Scientist: What stands out at this site is a histidine, held in a loop beside a helix rich in glutamates. The target is the HicB-like antitoxin of toxin-antitoxin system domain-containing protein from Gammaproteobacteria, and the sequence may be one domain of it. The binder is a helical minibinder of 69 residues.

Target sequence: MFYPILIQQEGDSAYGVIVPDLPGCHSAGDTFNEAVENAAEAIDFHMETMAEEGIEIPAASDLGELTGNPNYANGVWVMVQVDVVRYLGTAQRINISLPNRLITQIDRFVDTHKAYKDRSKFLADAAMKILHHV

Starting binder: SEEARARREAEKRELHREIIRALERYPELEELSKYVFLWALREARERGSAEPFREGREFLRALVEAAEQ

The two are predicted to dock like this:
């Protein structure tokens, strides 16, 4: 899932980061790229902490809506990819039935795409996309 | 130094955790915290602060601490 972050320059040598979907999640850097990297780490920590506290991970906002908000008028938007499934708790084994041709298609896909280690990852990511309209 | 950087990072993580807990405990503060940080950032910039994001984080911390009292 891609979360928008807003990067604002603070003088010649500092960059601050705002994460609209995660209130209190702020970071900074001495360069633009460092600010993005630090934001990714801050988001990861924020979501780990939310998971530890049993707080539901918020869906990513639509960038088009954020760019229309005058409170976010200055800066550069960057999209940060987050594997939100990591923070949804421990896995439970379940039994489901799917058409065999669909199972074959899923298995071939996960065998050829590093990002999807197995069926469970594929199905979890697909479900998150549907639940969050992404 | 490596030790000084590690200490500042640990302090940032602790503040970050406290804010998350406070917003969960006082959900009415969630919307307020978005605007409070942006307001504090603007105020620090108007004063010519060299570290407006640090000042904004400290202001947000003060708000959270007040709410927990």
């Amino acid at each position: 899932m891609f979360y928008p972050i807003l990067i604002q320059q603070e003088g010649d040598s500092a960059y601050g980061v705002i994460v609209p979907d995660l209130p209190g999640c702020h970071s900074a850097g001495d360069t633009f790229n460092e600010a993005v990297e630090n934001a990714a780490e801050a988001i990861d920590f924020h979501m780990e902490t939310m998971a530890e506290e049993g707080i539901e991970i918020p869906a990513a906002s639509d960038l088009g809506e954020l760019t229309g908000n005058p409170n976010y008028a200055n800066g550069v938007w960057v999209m940060v990819q987050v594997d939100v499934v990591r923070y949804l708790g421990t896995a439970q084994r379940i039994n489901i039935s799917l058409p065999n041709r669909l199972i074959t298609q899923i298995d071939r896909f996960v065998d050829t795409h590093k990002a999807y280690k197995d069926r469970s990852k594929f199905l979890a990511d697909a479900a998150m996309k549907i639940l969050h309209h992404v | 130094s490596e030790e000084a950087r590690a200490r500042r990072e640990a302090e940032k993580r602790e503040l970050h955790r406290e804010i998350i807990r406070a917003l969960e405990r006082y959900p009415e503060l969630e919307e307020l915290s978005k605007y409070v940080f942006l307001w504090a950032l603007r105020e620090a910039r108007e004063r010519g602060s060299a570290e407006p994001f640090r000042e904004g984080r400290e202001f947000l911390r003060a708000l959270v601490e007040a709410a927990e009292q």

Colleague: That histidine is His26, in the loop from Pro23 to Asp30. The glutamates nearby include Glu34, Glu41, Glu52 and Glu53. Keep in mind that structures and outcomes alike are computed: a model rates each interface, and nothing is measured.

Scientist: The starting design is the first running best. What do I20S, on the binder's first helix, and F37N, on its second, do together?

Colleague: Predicted binding is weaker, so the start stays. The model settles on no placement before or after, so no contact can explain the result. Both mutations swap a greasy side chain for a small polar one, which may cost buried surface, but the pair can't be separated.

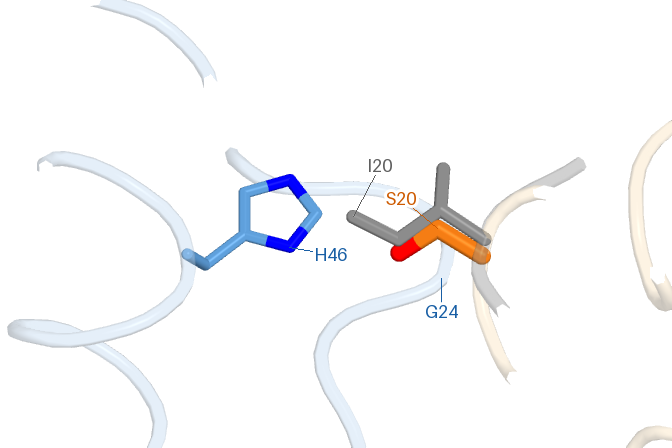
Close-up of I20S, with the old side chain gray, the new one orange and the target's Gly24 and His46 blue; the old binder is laid onto the new pose. Here and below, any dashes link polar atoms that lie close in one sampled model; a bond that most other predictions lack is treated as absent in the text.

Scientist: Next come E30N and S33K, both on the binder's second helix. How does the pair fare?

Colleague: It comes out behind in the prediction, and the start is kept. Again neither version has a dependable pose. E30N removes a negative charge and S33K adds a positive one, but nothing shows which matters, or why.

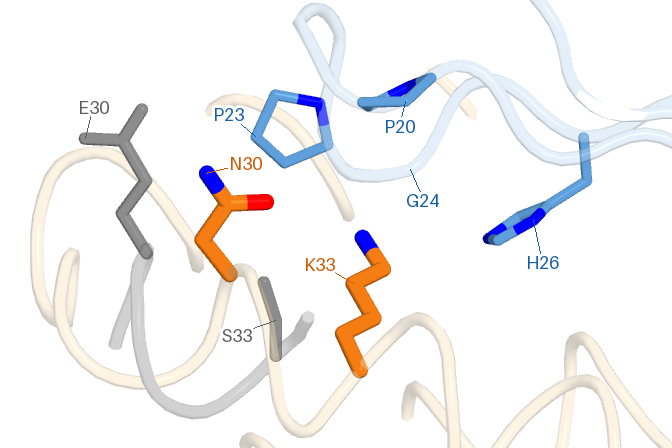
Close-up of E30N and S33K, with the target's Pro20, Pro23, Gly24 and His26.

Scientist: K34R is a single mutation on the second helix, and it keeps the positive charge. What happens?

Colleague: Predicted binding is stronger, and K34R becomes the running best. Lys34 has no reliable contacts to compare, whereas Arg34 lies against the target's Ile18 and His26. Arginine's flat, broad end group may suit the histidine ring better than lysine's slim tip.

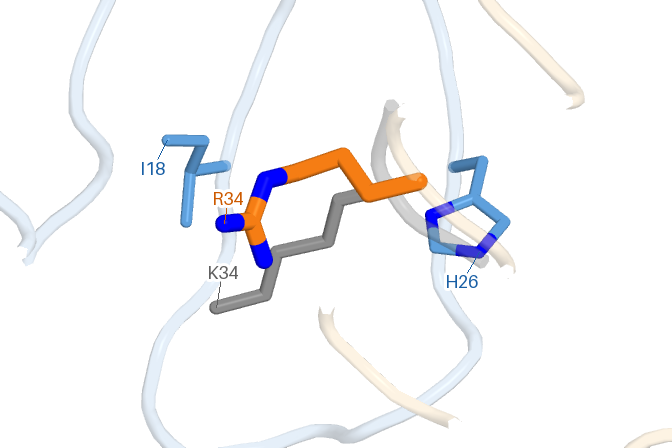
Close-up of K34R beside the target's Ile18 and His26, with the old binder laid onto the new pose.

Scientist: On that background, H16Y changes the first helix and S33Y the second. Does the pair help?

Colleague: No, it comes out behind, and the running best stands. His16 sits against the target's Phe45, His46 and Thr49 and hydrogen-bonds to His46, while Ser33 hydrogen-bonds to His26. With both tyrosines the pose is lost. Their bulk may not fit, though either one could be to blame.

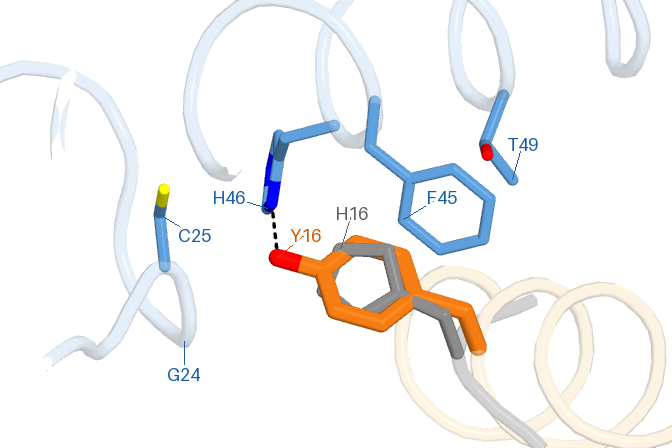
Close-up of H16Y, with the target's Gly24, Cys25, Phe45, His46 and Thr49.

Scientist: F53H is on the binder's third helix. What does the model say?

Colleague: Predicted binding is weaker, and the mutation is dropped. Phe53 rests against the target's Ala28, and His53 has no trusted placement. A more polar ring is probably a poorer partner for that small, greasy residue.

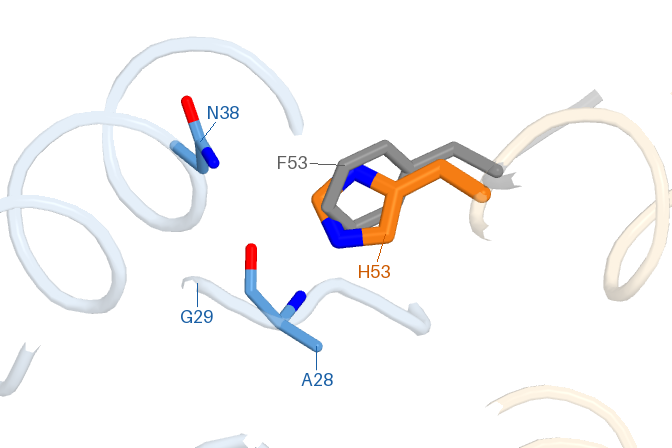
Close-up of F53H, with the target's Ala28, Gly29 and Asn38.

Scientist: Back on the first helix, R13H replaces an arginine. Where does that land?

Colleague: Level with the running best, which stays unchanged. Arg13 touches the target's Phe45 and forms salt bridges with Glu48 and Glu52. His13 gives up both bridges but still lies against Phe45 and Glu48, and the binder's Phe53 loses Ala28. The ring contacts may make up for the lost charge pairing.

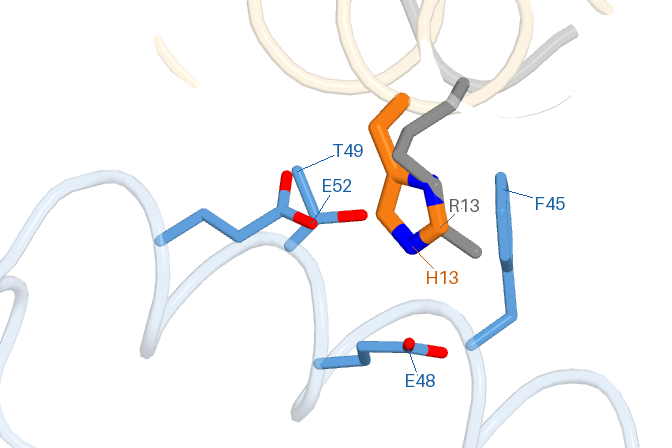
Close-up of R13H, with the target's Phe45, Glu48, Thr49 and Glu52.

Scientist: L23T sits near the end of the first helix. Is threonine tolerated there?

Colleague: Not according to the prediction, which puts it behind, so Leu23 is retained. The leucine makes only light contact with the target's Pro23 and Gly24, yet with Thr23 the pose dissolves. Threonine is smaller and more polar, which may weaken a greasy contact at this edge.

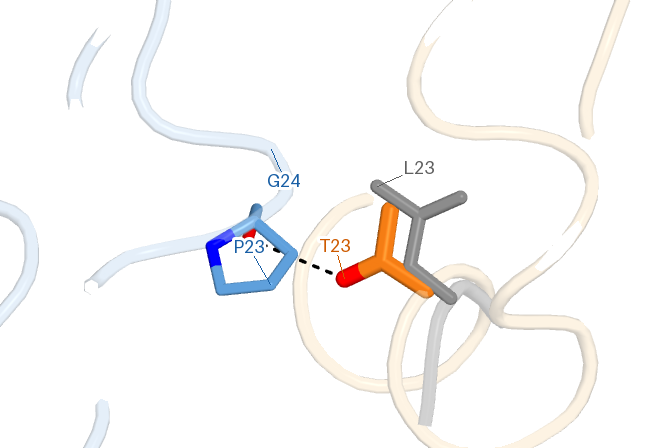
Close-up of L23T, with the target's Pro23 and Gly24.

Scientist: E30D, on the second helix, keeps the charge and shortens the side chain. What is the effect?

Colleague: It weakens predicted binding, and the running best remains. The side chain of Glu30 lies along the target's Pro23 and hydrogen-bonds to the backbone of Gly24. Asp30 in the binder has no settled contacts. Since the charge is the same, reach is the likely difference.

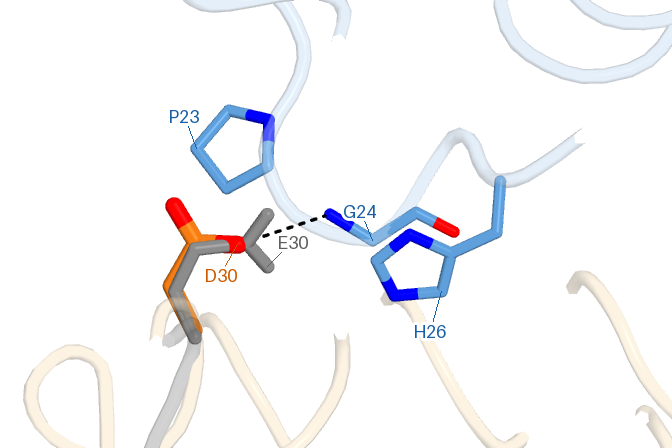
Close-up of E30D, with the target's Pro23, Gly24 and His26.

Scientist: Position 13 again, this time with R13Q alone. How does glutamine compare with arginine?

Colleague: It falls behind in the prediction and isn't carried forward. Arg13's contact with Phe45 and its bridges to Glu48 and Glu52 give way to an unsettled pose. Glutamine is neutral and can't form those bridges, a plausible cost, although the histidine version also loses them and stays level.

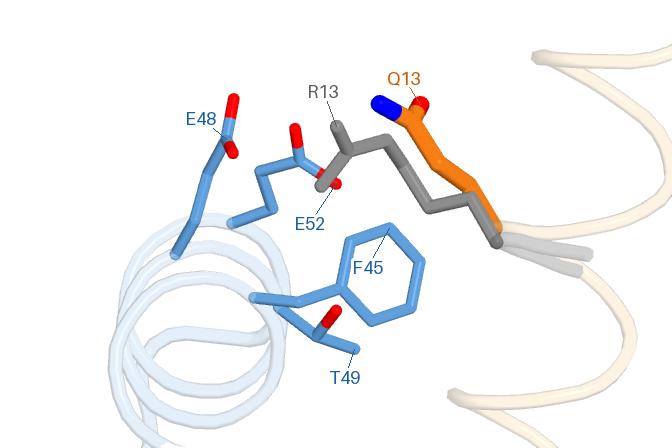
Close-up of R13Q on the K34R background, with the target's Phe45, Glu48, Thr49 and Glu52.

Scientist: R21A trims an arginine on the first helix down to a methyl group. What follows?

Colleague: Weaker predicted binding, so Arg21 stays. It forms a salt bridge with the target's Glu53, and alanine has neither the charge nor the length to replace it. The confident pose goes as well.

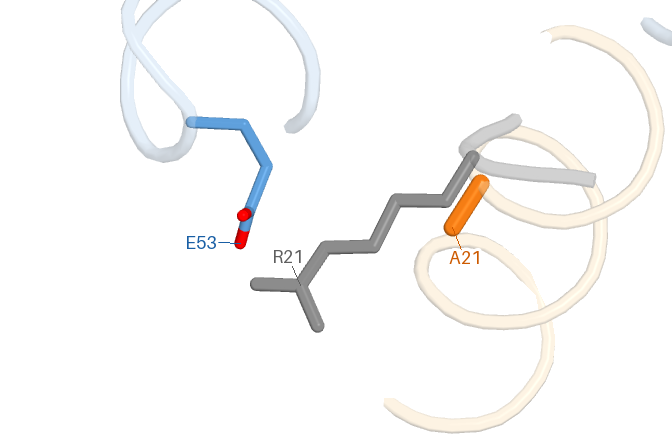
Close-up of R21A, with the target's Glu53.

Scientist: R45N is on the second helix, and it too removes a positive charge. Same question.

Colleague: This one makes no real difference, and the running best is kept. Arg45's salt bridge with the target's Asp30 disappears, and Asn45 rests on Ser13 instead. The whole pose shifts: the binder's Leu23 gains Pro23, while Lys12, Arg13 and Arg17 each lose a contact. With so much moving, the level result can't be pinned on one exchange.

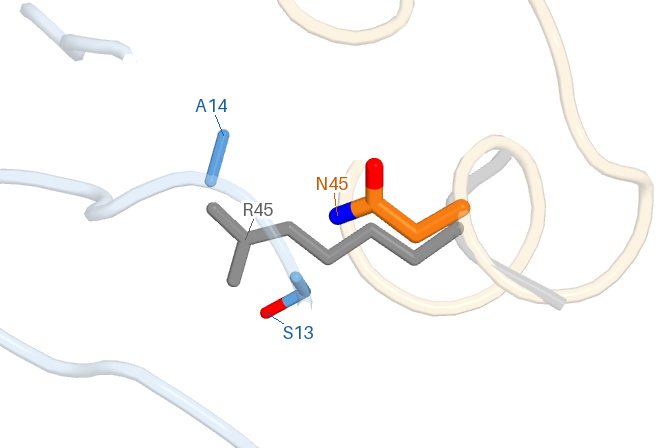
Close-up of R45N, with the target's Ser13 and Ala14 and the old binder laid onto the new pose.

Scientist: E31G is also on the second helix. What does glycine do there?

Colleague: It comes out behind, and Glu31 is retained. Glu31 has no lasting contact with the target, so the interface doesn't explain the loss. Glycine tends to loosen helices, which may be why the pose is no longer settled.

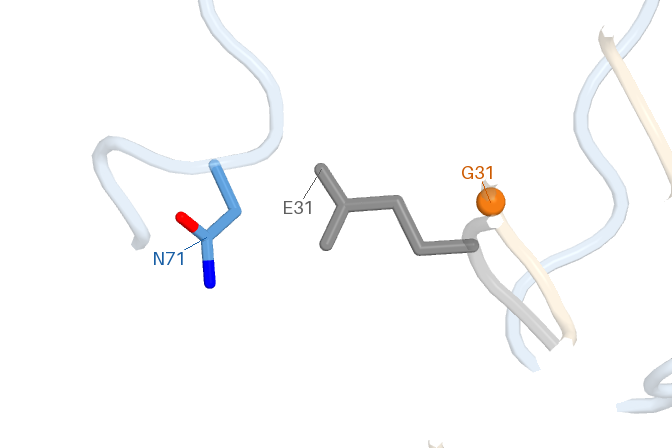
Close-up of E31G, with the target's Asn71.

Scientist: Now R13Q comes back, paired with S33H on the second helix. Do they work together?

Colleague: Predicted binding is much weaker, a large drop, and neither is kept. Arg13's contacts with Phe45, Glu48 and Glu52 go, as does Ser33's hydrogen bond to the target's His26. R13Q alone also falls behind on this background, so S33H may add to the damage, but it is never tried alone.

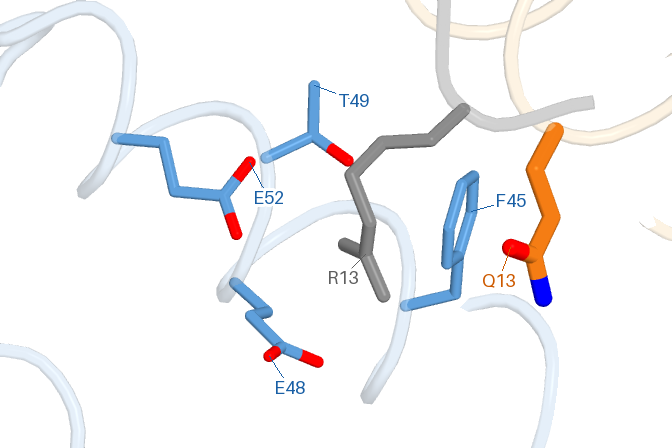
Close-up of R13Q from the pair with S33H, showing the target's Phe45, Glu48, Thr49 and Glu52.

Scientist: Position 21 gets another try with R21N, polar this time. Is that enough?

Colleague: It isn't; the mutation trails in the prediction and is set aside. As with alanine, the salt bridge to the target's Glu53 is lost and no firm pose remains. Polarity without the positive charge doesn't seem to suffice here.

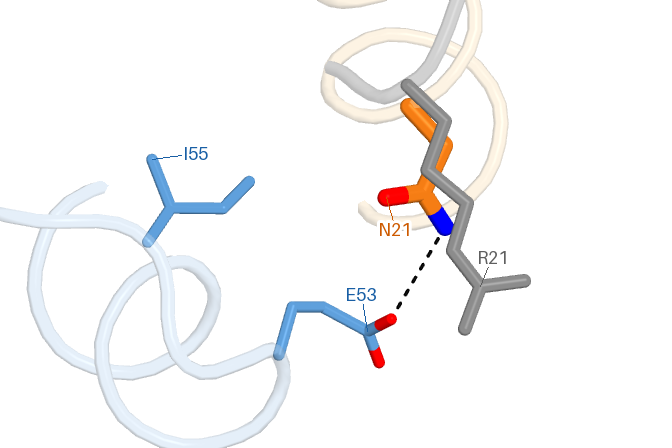
Close-up of R21N, with the target's Glu53 and Ile55.

Scientist: L41W puts a large aromatic on the second helix. How does it rate?

Colleague: Far ahead in the prediction, and it becomes the running best alongside K34R. Leu41 only grazes the target's Ala28, whereas Trp41 covers Ala14, Ala28, Gly29 and Asp30. The binder's Arg45 also gains a salt bridge with Glu34, while Phe53 gives up Ala28. Tryptophan's broad surface probably suits this patch of small residues.

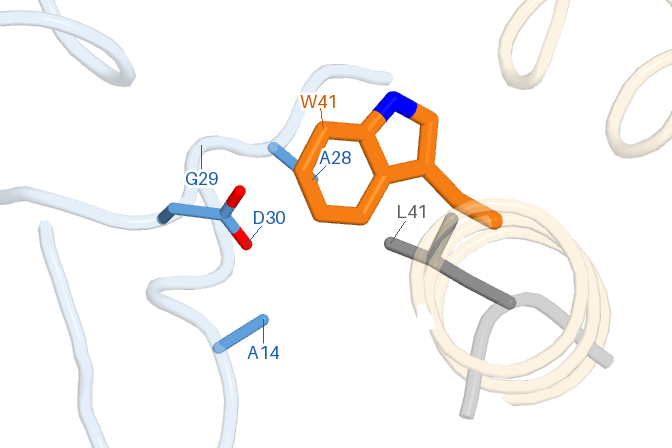
Close-up of L41W, with the target's Ala14, Ala28, Gly29 and Asp30.

Scientist: With Trp41 in place, F53Y adds a hydroxyl on the third helix. Does it pay?

Colleague: Predicted binding is weaker, so Phe53 remains. That is puzzling, because Tyr53 keeps Phe53's contacts with the target's Ser27 and Asn38 and adds hydrogen bonds to both, plus one to the backbone of Ala28. The binder's Arg42 even gains Ser13. The contacts don't explain this result.

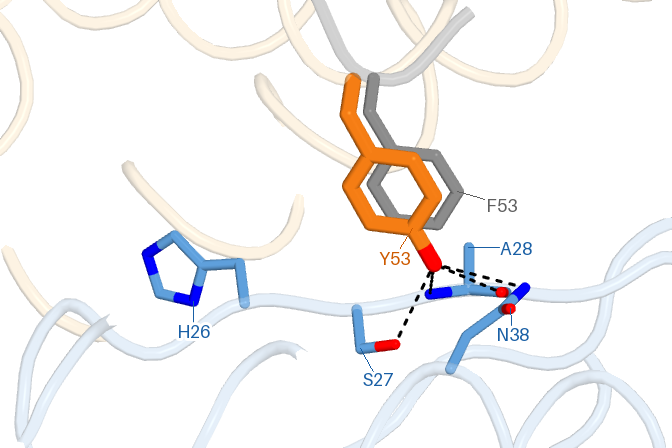
Close-up of F53Y, with the target's His26, Ser27, Ala28 and Asn38.

Scientist: R13Q is tested once more, now on the Trp41 background. Any change?

Colleague: This time it's a tie, and Arg13 is kept. Gln13 loses the bridges to Glu48 and Glu52 but holds on to the target's Phe45 and its hydrogen bond to Thr49. Perhaps a better-anchored binder depends less on those charges.

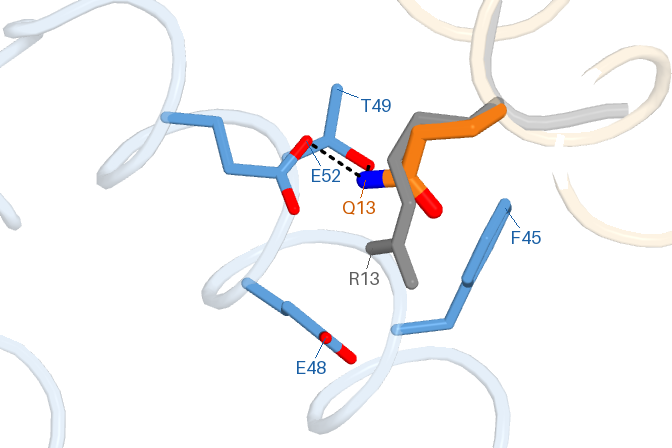
Close-up of R13Q on the L41W background, with the target's Phe45, Glu48, Thr49 and Glu52.

Scientist: E11A and E24Q arrive together, both on the first helix. What is the verdict?

Colleague: The pair comes out ahead, and both mutations join the running best. Residue 11 has no steady contact either way. Glu24 scarcely meets the target's Ile55, while Gln24 rests firmly against it; losing a charge may help beside that greasy side chain. Elsewhere, the binder's His16 trades Thr49 for Cys25 and Ala42, Lys12 loses Phe45, and Arg13 loses its bridge to Glu52. Credit can't be divided between the two.

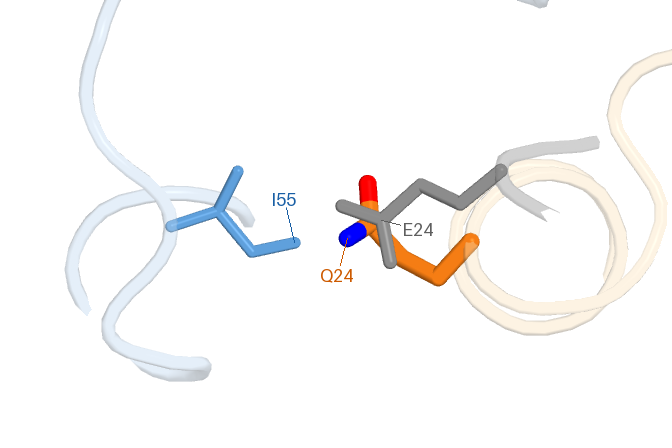
Close-up of E24Q, with the target's Ile55.

Scientist: F37W enlarges an aromatic on the second helix. Does size help here too?

Colleague: It neither gains nor loses ground, so Phe37 stays. Trp37 keeps the target's His26 and Ser27 and adds Ala28, but the binder's Trp41 loses Asp30 and Arg45 loses its bridge to Glu34. The gain and the losses may cancel out.

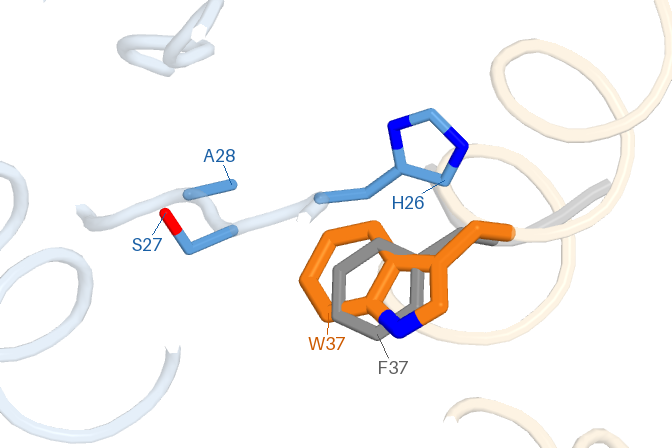
Close-up of F37W, with the target's His26, Ser27 and Ala28.

Scientist: Which design is best overall, then?

Colleague: The one carrying E11A, E24Q, K34R and L41W. It is predicted to bind far better than the start, with a confident modelled interface, though whether it really binds is unknown.

Final binder: SEEARARREAAKRELHREIIRALQRYPELEELSRYVFLWAWREARERGSAEPFREGREFLRALVEAAEQ

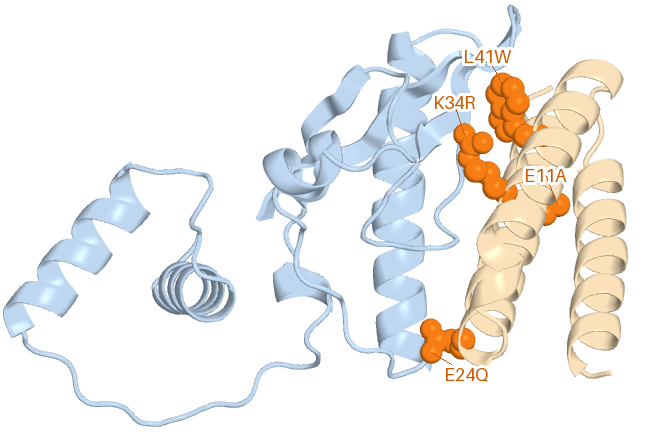
The whole final complex, with the target pale blue, the binder pale orange and the side chains that differ from the start as orange spheres.

Scientist: So what does this target want from a binder?

Colleague: Around His26, the predictions favor arginine at 34, which in the final model also bridges the target's Glu10. A flat aromatic at 37 fits, with phenylalanine and tryptophan level. Ser33 hydrogen-bonds to His26, and every larger replacement there falls behind, though always alongside another mutation. Beside the loop, a broad tryptophan at 41 brings the largest gain, over Ala28, Gly29 and Asp30.

Facing the target's glutamates, position 21 wants a long positive side chain to reach Glu53; alanine and asparagine both fail in the prediction. Position 13 is more forgiving: histidine ties, and glutamine falls behind before Trp41 but ties after it. Arg45 pairs with Asp30 and Glu34 in the final model, yet asparagine ties on the earlier background.

At the edges, the predictions favor a greasy residue at 23, the full length of glutamate at 30 and phenylalanine at 53. Glutamine at 24 looks useful against Ile55, with the doubt that it arrives together with E11A. What to avoid is shortening Glu30, neutralizing Arg21, or placing glycine at 31, even though Glu31 itself makes no steady contact.